User: A phenylalanine juts from a loop of my target, a DUF503 domain-containing protein from Proteinivoraceae. How does this nanobody meet it?

Target: MKILYIELTIHIFECDNLKRKRNIANSMAAKLKNKFNVSVAQKHDKLLNSFILGLAMVSTEYKLLIKHKEIILNFLEQLEYPIEIVEIHSEII

Nanobody, numbered sequentially: QVQLVESGGGLVQAGGSLRLSCAASESTFSTYNLGWFRQAPGPEREFVATIKSIGGIAYYRNSVKGRFTISRDNAKNTVYLQMNNMKPEDTAVYYCAAWRRPERDNARVKYYWGQGTQVTVSS

Structure prediction before any mutation:
């Protein structure tokens, strides 16, 4: 068994409200769970326009995890949010 | 390296219109997200509008929604900002930007910036 972990630092253009940040993050997490068989977690700090999104996927095949990493990243970039992915950390364990 | 050159800035009366252009020297232009940012006299550049490389989805700063339109022409390696019903608070240096998500793990996004074009709105 192999596990893909992806950790994303997400910035939101023009966000000065912690409630708006959390609503966007919650919506993104819900869309990920709806589209993919993934576990999703969020990490927030005091910054109004930034959060960390963590997600995990299990598979018996390493190459499927690599393919899904790109599919997931493209899916996030196509969402109707004013976000940018500013940093990516990923690992297959 | 992406080199960006803005043009079309100038002086305009309040209520007037102006169109900014930003030409890129990059053959992979279509793979970049593009945006316009502005800096008034003061501390920081602020987001104005962005347009995604995939799907062409546009986002606008709330204060410019309905007045400004971003568009891109990948055949001409150019991004535009059509600014209508301009207000004195739109006065700033406008910068074109291009970026893509990091291609390597543990790398941060890199922004490429133009030199800026002055836009002045007189009352």
């Amino acid at each position: 068994m192999k596990i893909l972990y992806i950790e994303l630092t997400i910035h939101i253009f023009e966000c000065d409200n912690l409630k708006r940040k959390r609503n966007i993050a919650n919506s993104m997490a819900a869309k990920l769970k709806n589209k993919f068989n993934v576990s999703v977690a969020q990490k927030h700090d005091k910054l109004l326009n930034s959060f960390i999104l963590g997600l995990a996927m299990v598979s018996t095949e390493y190459k499927l995890l690599i393919k899904h990493k790109e599919i997931i990243l493209n899916f996030l970039e196509q969402l109707e949010y004013p976000i940018e992915i500013v940093e990516i950390h990923s690992e297959i364990i | 390296q992406v080199q960006l050159v803005e043009s079309g800035g100038g002086l305009v009366q309040a209520g007037g219109s102006l169109r900014l252009s930003c030409a890129a020297s990059e053959s992979t232009f279509s793979t970049y997200n593009l945006g316009w940012f502005r800096q008034a006299p003061g501390p920081e550049r602020e987001f104005v509008a962005t347009i995604k490389s995939i799907g062409g989805i546009a986002y606008y700063r709330n204060s410019v929604k309905g007045r400004f339109t971003i568009s891109r022409d990948n055949a001409k390696n150019t991004v535009y900002l059509q600014m209508n019903n301009m207000k004195p608070e739109d006065t700033a240096v406008y910068y074109c930007a291009a970026w893509r998500r990091p291609e390597r793990d543990n790398a941060r996004v890199k922004y490429y910036w133009g030199q800026g074009t002055q836009v002045t709105v007189s009352s």

Advisor: The binder's F37, F47, T50 and W99 surround that residue, F13, while CDR3 reaches along a target strand and helix. All structures and outcomes here are computed, with no assay behind them. Each variant is compared with the parent, the best design so far.

User: What do D105L and V109N do in CDR3?

Advisor: They are predicted to weaken binding. Leucine cannot reproduce D105's salt bridge to target K69 or its hydrogen bonds to S90, a likely cost. N109 keeps the backbone bond to target V86.

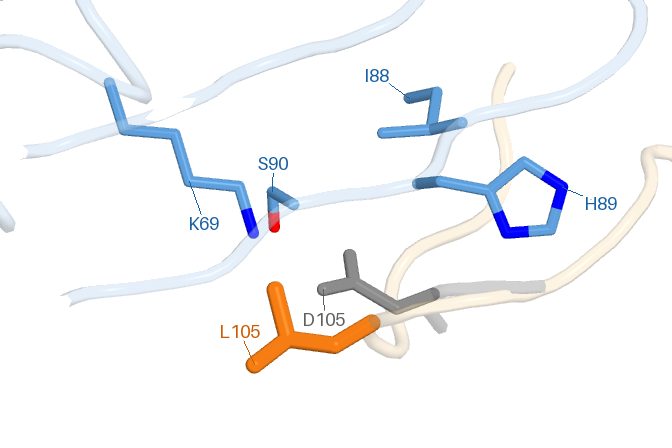
D105L near target K69 and S90, with the old side chain gray, the new one orange and target residues blue. Each close-up shows one of several predicted models, with close polar atoms joined by dashes; some don't hold up in repeat predictions, and the text doesn't count them.

User: And Y59V in CDR2, with R101W in CDR3?

Advisor: Predicted affinity falls. V59 loses the hydrogen bond to target Y81's backbone. W101 reaches target L8 and I88 but gives up salt bridges to E70 and E77, so extra packing may not replace charge.

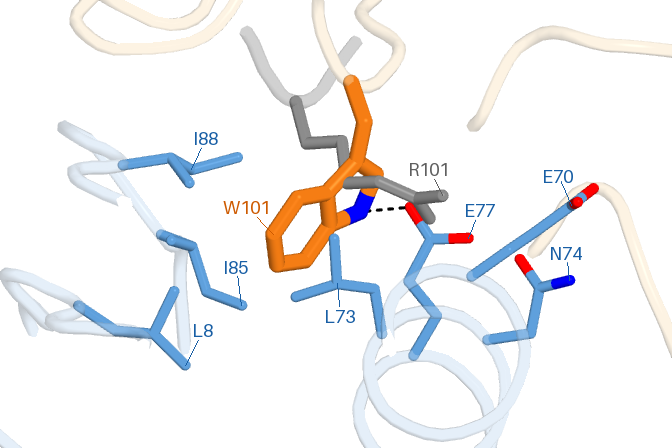
R101W beside target E70, L73, E77 and I88.

User: What about N106H with V109F?

Advisor: This CDR3 pair is predicted to diminish binding. Both positions lose their backbone hydrogen bonds, to target I88 and V86 respectively, although F109 gains contact with E84. The loop seems to slip along the strand.

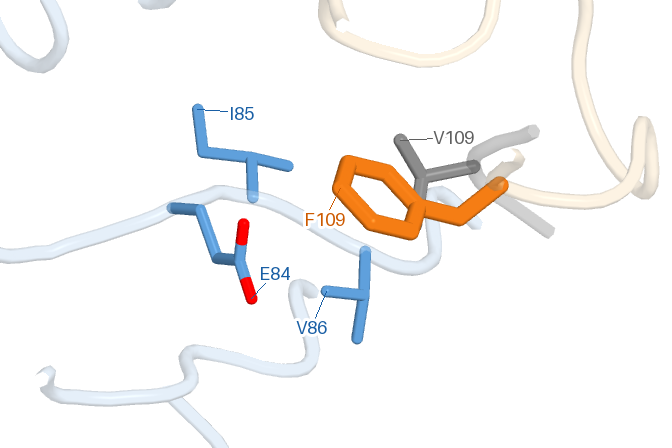
V109F near target E84 and V86.

User: I57W with N106G?

Advisor: Predicted affinity rises, making this the parent. In CDR2, W57 still lies against target E80 and now hydrogen-bonds to Q78's backbone, which isoleucine's side chain cannot do. G106 drops a bond to target H89 but preserves backbone pairing with I88. Either edit could be responsible.

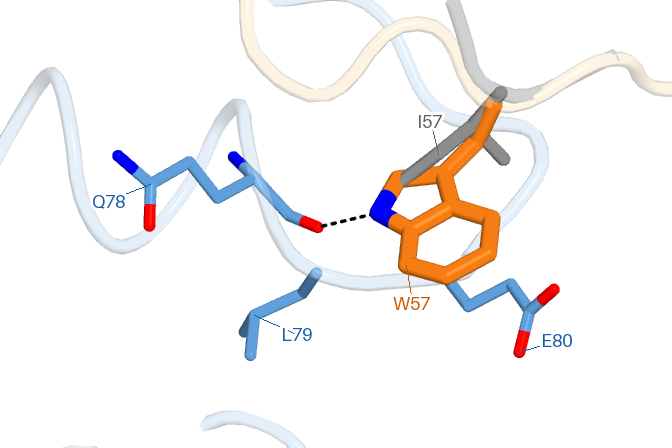
I57W beside target Q78 and E80.

User: How do P102G and Y111D fare?

Advisor: These CDR3 edits are predicted to weaken binding sharply. Glycine gives up proline's rigidity and its packing on target V86. D111 loses tyrosine's hydrogen bond to target E84, whose like charge probably repels it.

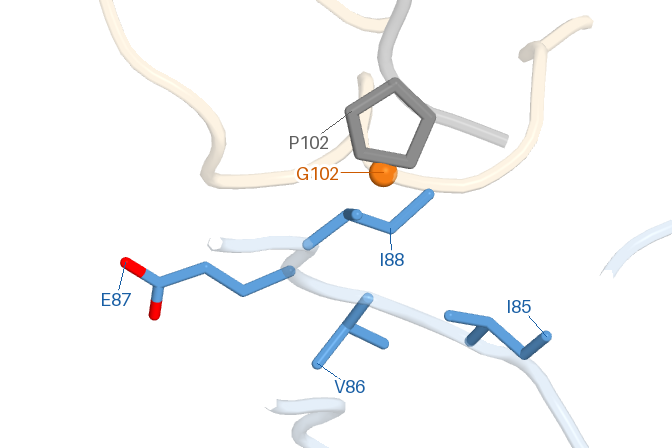
P102G near target I85 and V86.

User: And P102W with A107R?

Advisor: Predicted affinity falls steeply. W102 trades target V86 for L73 and I88, while R107, like alanine, only grazes the strand. Binder R101 loses its L73 contact and E77 salt bridge, suggesting that tryptophan crowds it.

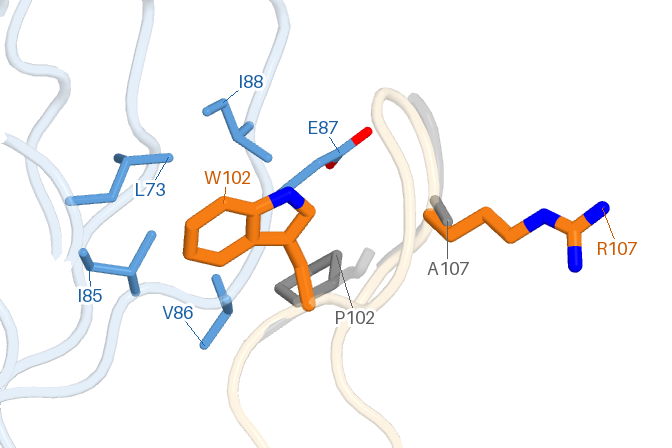
P102W and A107R near target L73, V86 and I88.

User: Y59D with P102L?

Advisor: Binding is predicted to weaken. D59 keeps only target P82, losing E80 and Y81, and L102 finds no lasting contact. Proline's ring may hold CDR3 in a shape that fits the strand.

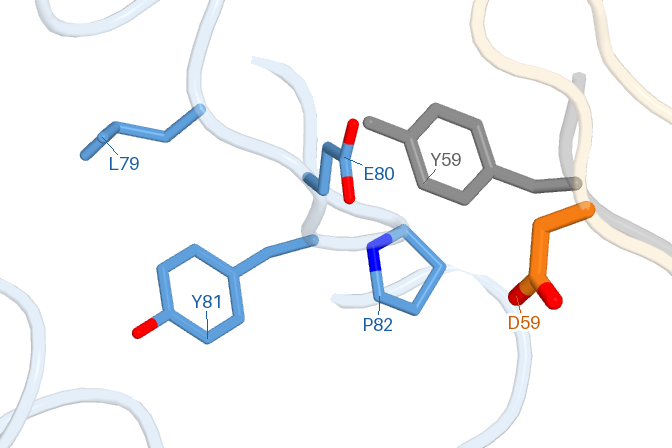
Y59D near target E80, Y81 and P82.

User: What happens with R101S and G106P?

Advisor: They are predicted to diminish binding greatly, and no reliable pose emerges. Serine lacks the reach and charge to bridge target E70 and E77, while proline has no backbone NH to offer the strand. Both explanations are inferences.

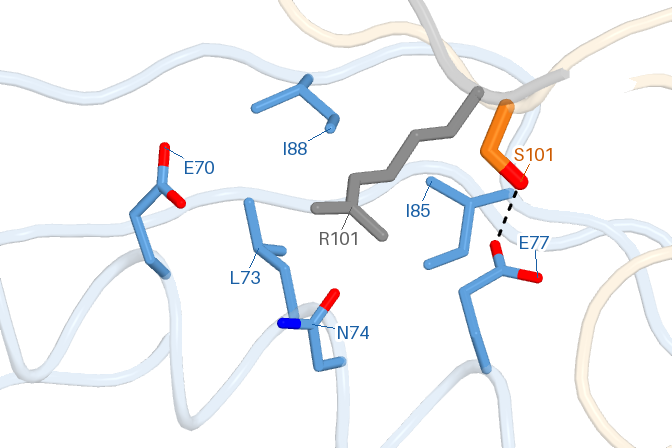
R101S with target E70, N74 and E77.

User: Y59M with R101F?

Advisor: Predicted affinity drops substantially. M59 touches target F13 and P82 but loses the Y81 bond. F101 covers target L73, I85 and I88, yet forms no salt bridges or N74 hydrogen bond. Hydrophobic contact alone appears insufficient.

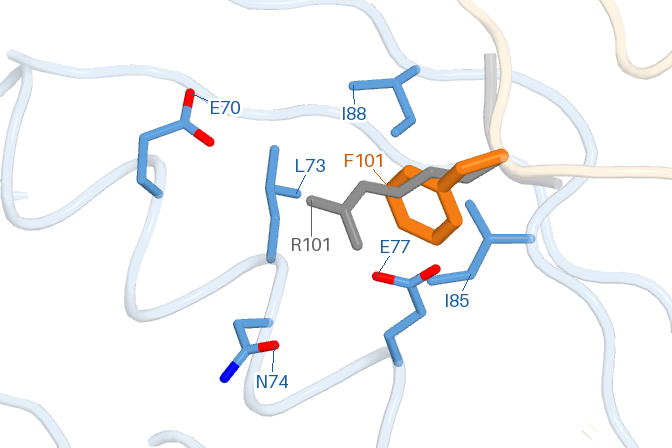
R101F among target E70, L73, E77 and I85.

User: And Y59R with Y111I?

Advisor: The pair is predicted to diminish binding. R59 retains only target P82, and I111, unable to hydrogen-bond through its side chain, leaves E84. Binder K52 gains a salt bridge to E84, apparently without compensating.

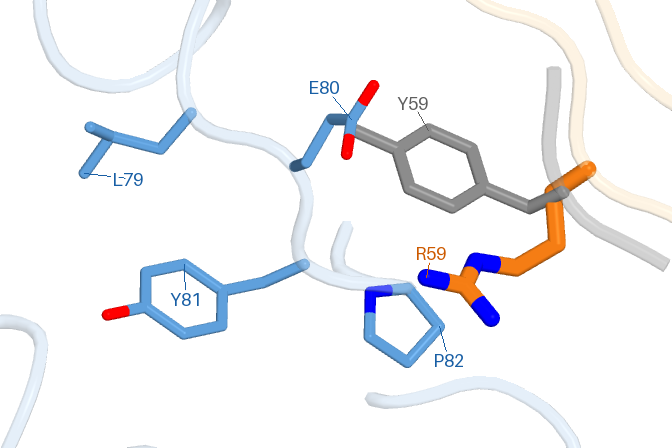
Y59R near target E80, Y81 and P82.

User: T50L with Y111R?

Advisor: These are predicted to boost binding and are carried forward. In CDR2, the larger, nonpolar L50 touches target P82 as well as F13. R111 turns the E84 hydrogen bond into a salt bridge and also contacts F13. Both changes plausibly help.

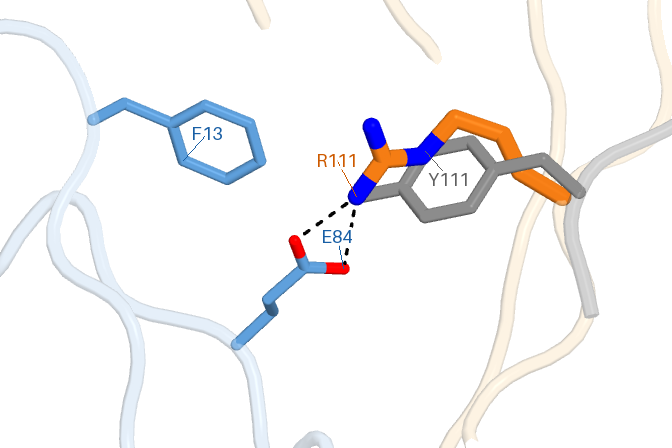
Y111R beside target F13 and E84.

User: What about I54S and Y59I in CDR2?

Advisor: Predicted affinity falls. S54 still touches target Q78. In this parent, Y59 lies against target E14 and P82 and hydrogen-bonds to R20; isoleucine loses E14 and R20, meeting E80 and Y81 instead. Binder W57 also loses packing, which may add to the cost.

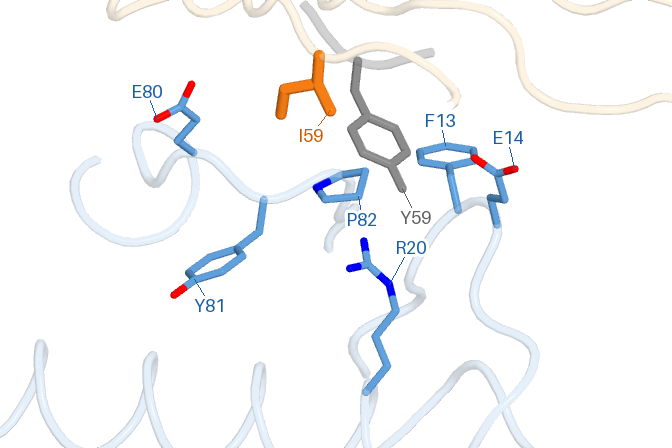
Y59I near target R20, E80, Y81 and P82.

User: Y59E with W99V?

Advisor: They are predicted to weaken binding. E59 forms a salt bridge with target R20 but leaves E14. In CDR3, the small V99 no longer reaches target F13. The new charge pair seemingly cannot offset two lost aromatic rings.

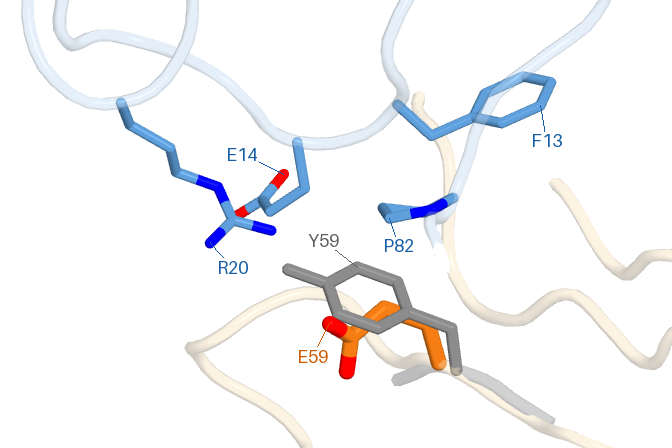
Y59E near target E14, R20 and P82.

User: And W57I with R111Q?

Advisor: Predicted affinity declines. W57 spans target E80, Y81 and P82 in this parent, whereas isoleucine touches only Q78. Q111 reduces the E84 salt bridge to a hydrogen bond and leaves F13. Broad packing and charge may both matter.

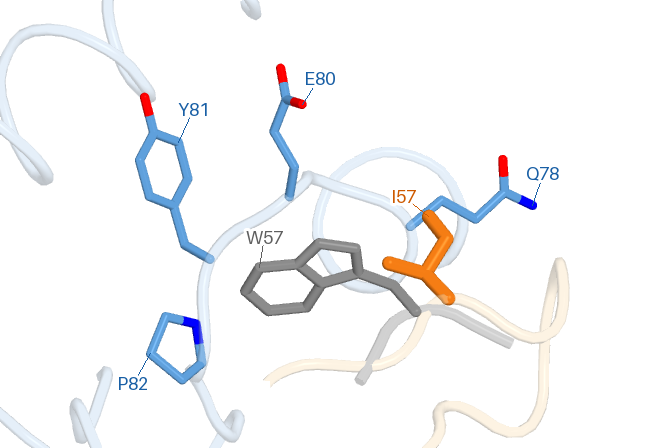
W57I near target Q78, E80, Y81 and P82.

User: D105Q with V109W?

Advisor: Binding is predicted to diminish. Neutral Q105 hydrogen-bonds to target H89 and S90 but loses the K69 salt bridge, the likelier cost, since W109 keeps its V86 backbone bond and adds contact with E84.

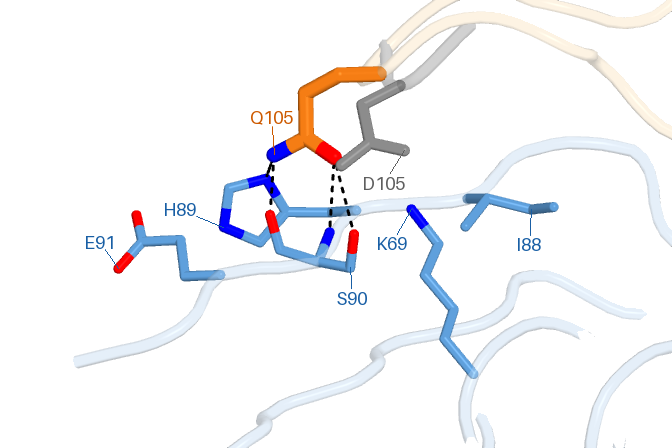
D105Q near target K69, H89 and S90.

User: How about S53W with V109L?

Advisor: This variant is predicted to strengthen binding and becomes the parent. In CDR2, S53 has no stable contact, but W53 reaches the target helix, resting on N74 and hydrogen-bonding to E77. L109 keeps the V86 bond and adds E84. Tryptophan at 109 makes those same contacts, so W53 may contribute more, though neither edit appears alone.

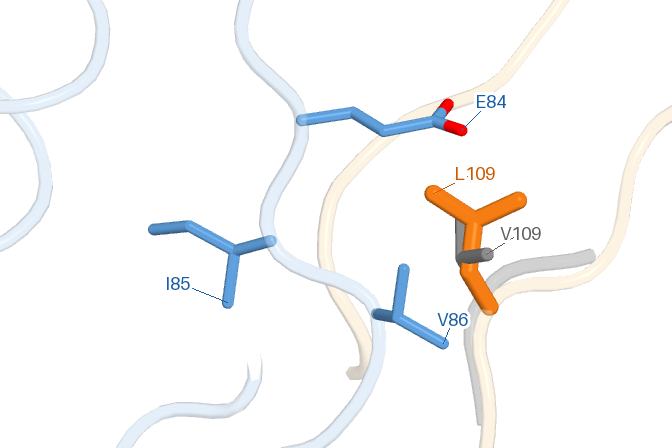
V109L beside target E84 and V86.

User: K52E with A107I?

Advisor: Predicted affinity plunges, leaving no dependable pose. K52, in CDR2, donates hydrogen bonds to the backbone of target E77, L79 and Y81. Glutamate cannot, and probably suffers repulsion on this acidic surface. A107 only brushes the target, and isoleucine's share is unclear.

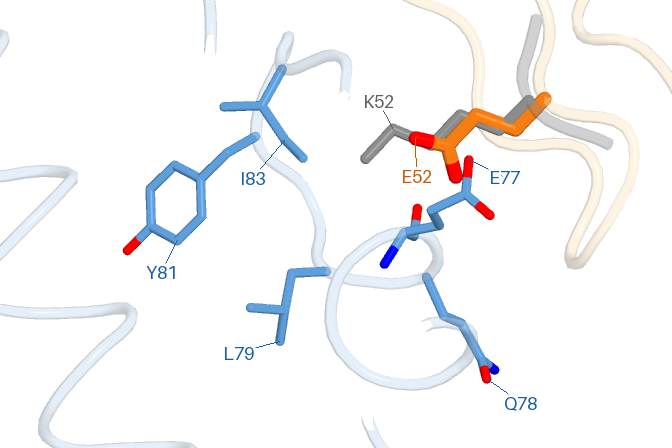
K52E, overlaid on the parent's pose, near target E77, L79 and Y81.

User: And W57M with R101V?

Advisor: They are predicted to weaken binding severely. M57 retains only target E80, losing Y81 and P82. Short, uncharged V101 touches target E77 and I85 but loses both salt bridges and the N74 bond, again pointing to arginine's reach and charge.

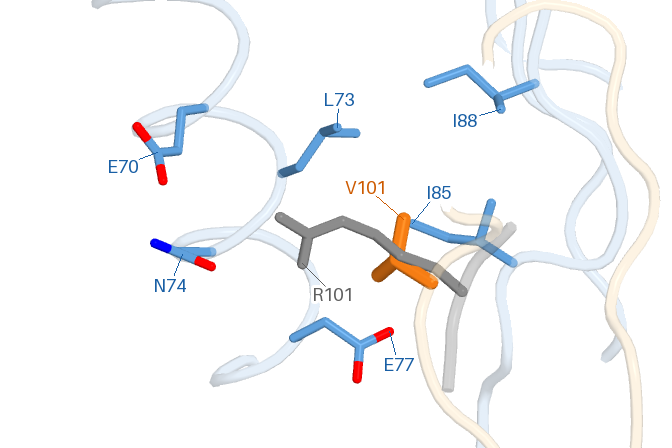
R101V near target E70, E77 and I85.

User: Which design comes out best, and what does this target want?

Advisor: The best carries T50L, S53W, I57W, N106G, V109L and Y111R. Its modelled interface is confident, and its predicted binding is far stronger than the starting design's.

Final sequence: QVQLVESGGGLVQAGGSLRLSCAASESTFSTYNLGWFRQAPGPEREFVALIKWIGGWAYYRNSVKGRFTISRDNAKNTVYLQMNNMKPEDTAVYYCAAWRRPERDGARLKRYWGQGTQVTVSS

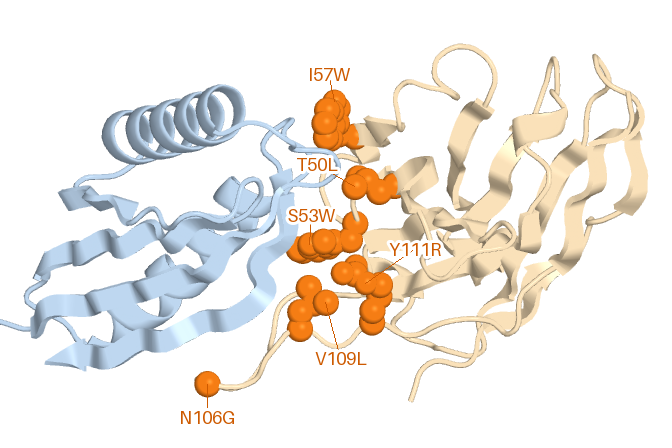
The final complex, with the target pale blue, the binder pale orange and changed side chains as orange spheres.

Because the edits come in pairs, individual preferences are inferred. The predictions favor positive binder side chains on this acidic surface: R101 at target E70 and E77, R111 at E84, and K52 against the backbone from E77 to Y81. Binder D105 supplies the negative partner for target K69.

They also favor enclosing target F13 with binder F37, F47, L50 and W99, and laying the rings of W53, W57 and Y59 over the neighboring helix and loops. Along the target strand, they favor rigid P102, with G106 and L109 keeping backbone bonds to I88 and V86. The changes to avoid are acids at binder positions 52 and 111, neutral residues at 101 and 105, replacements for Y59 or P102, and anything that disrupts that backbone pairing.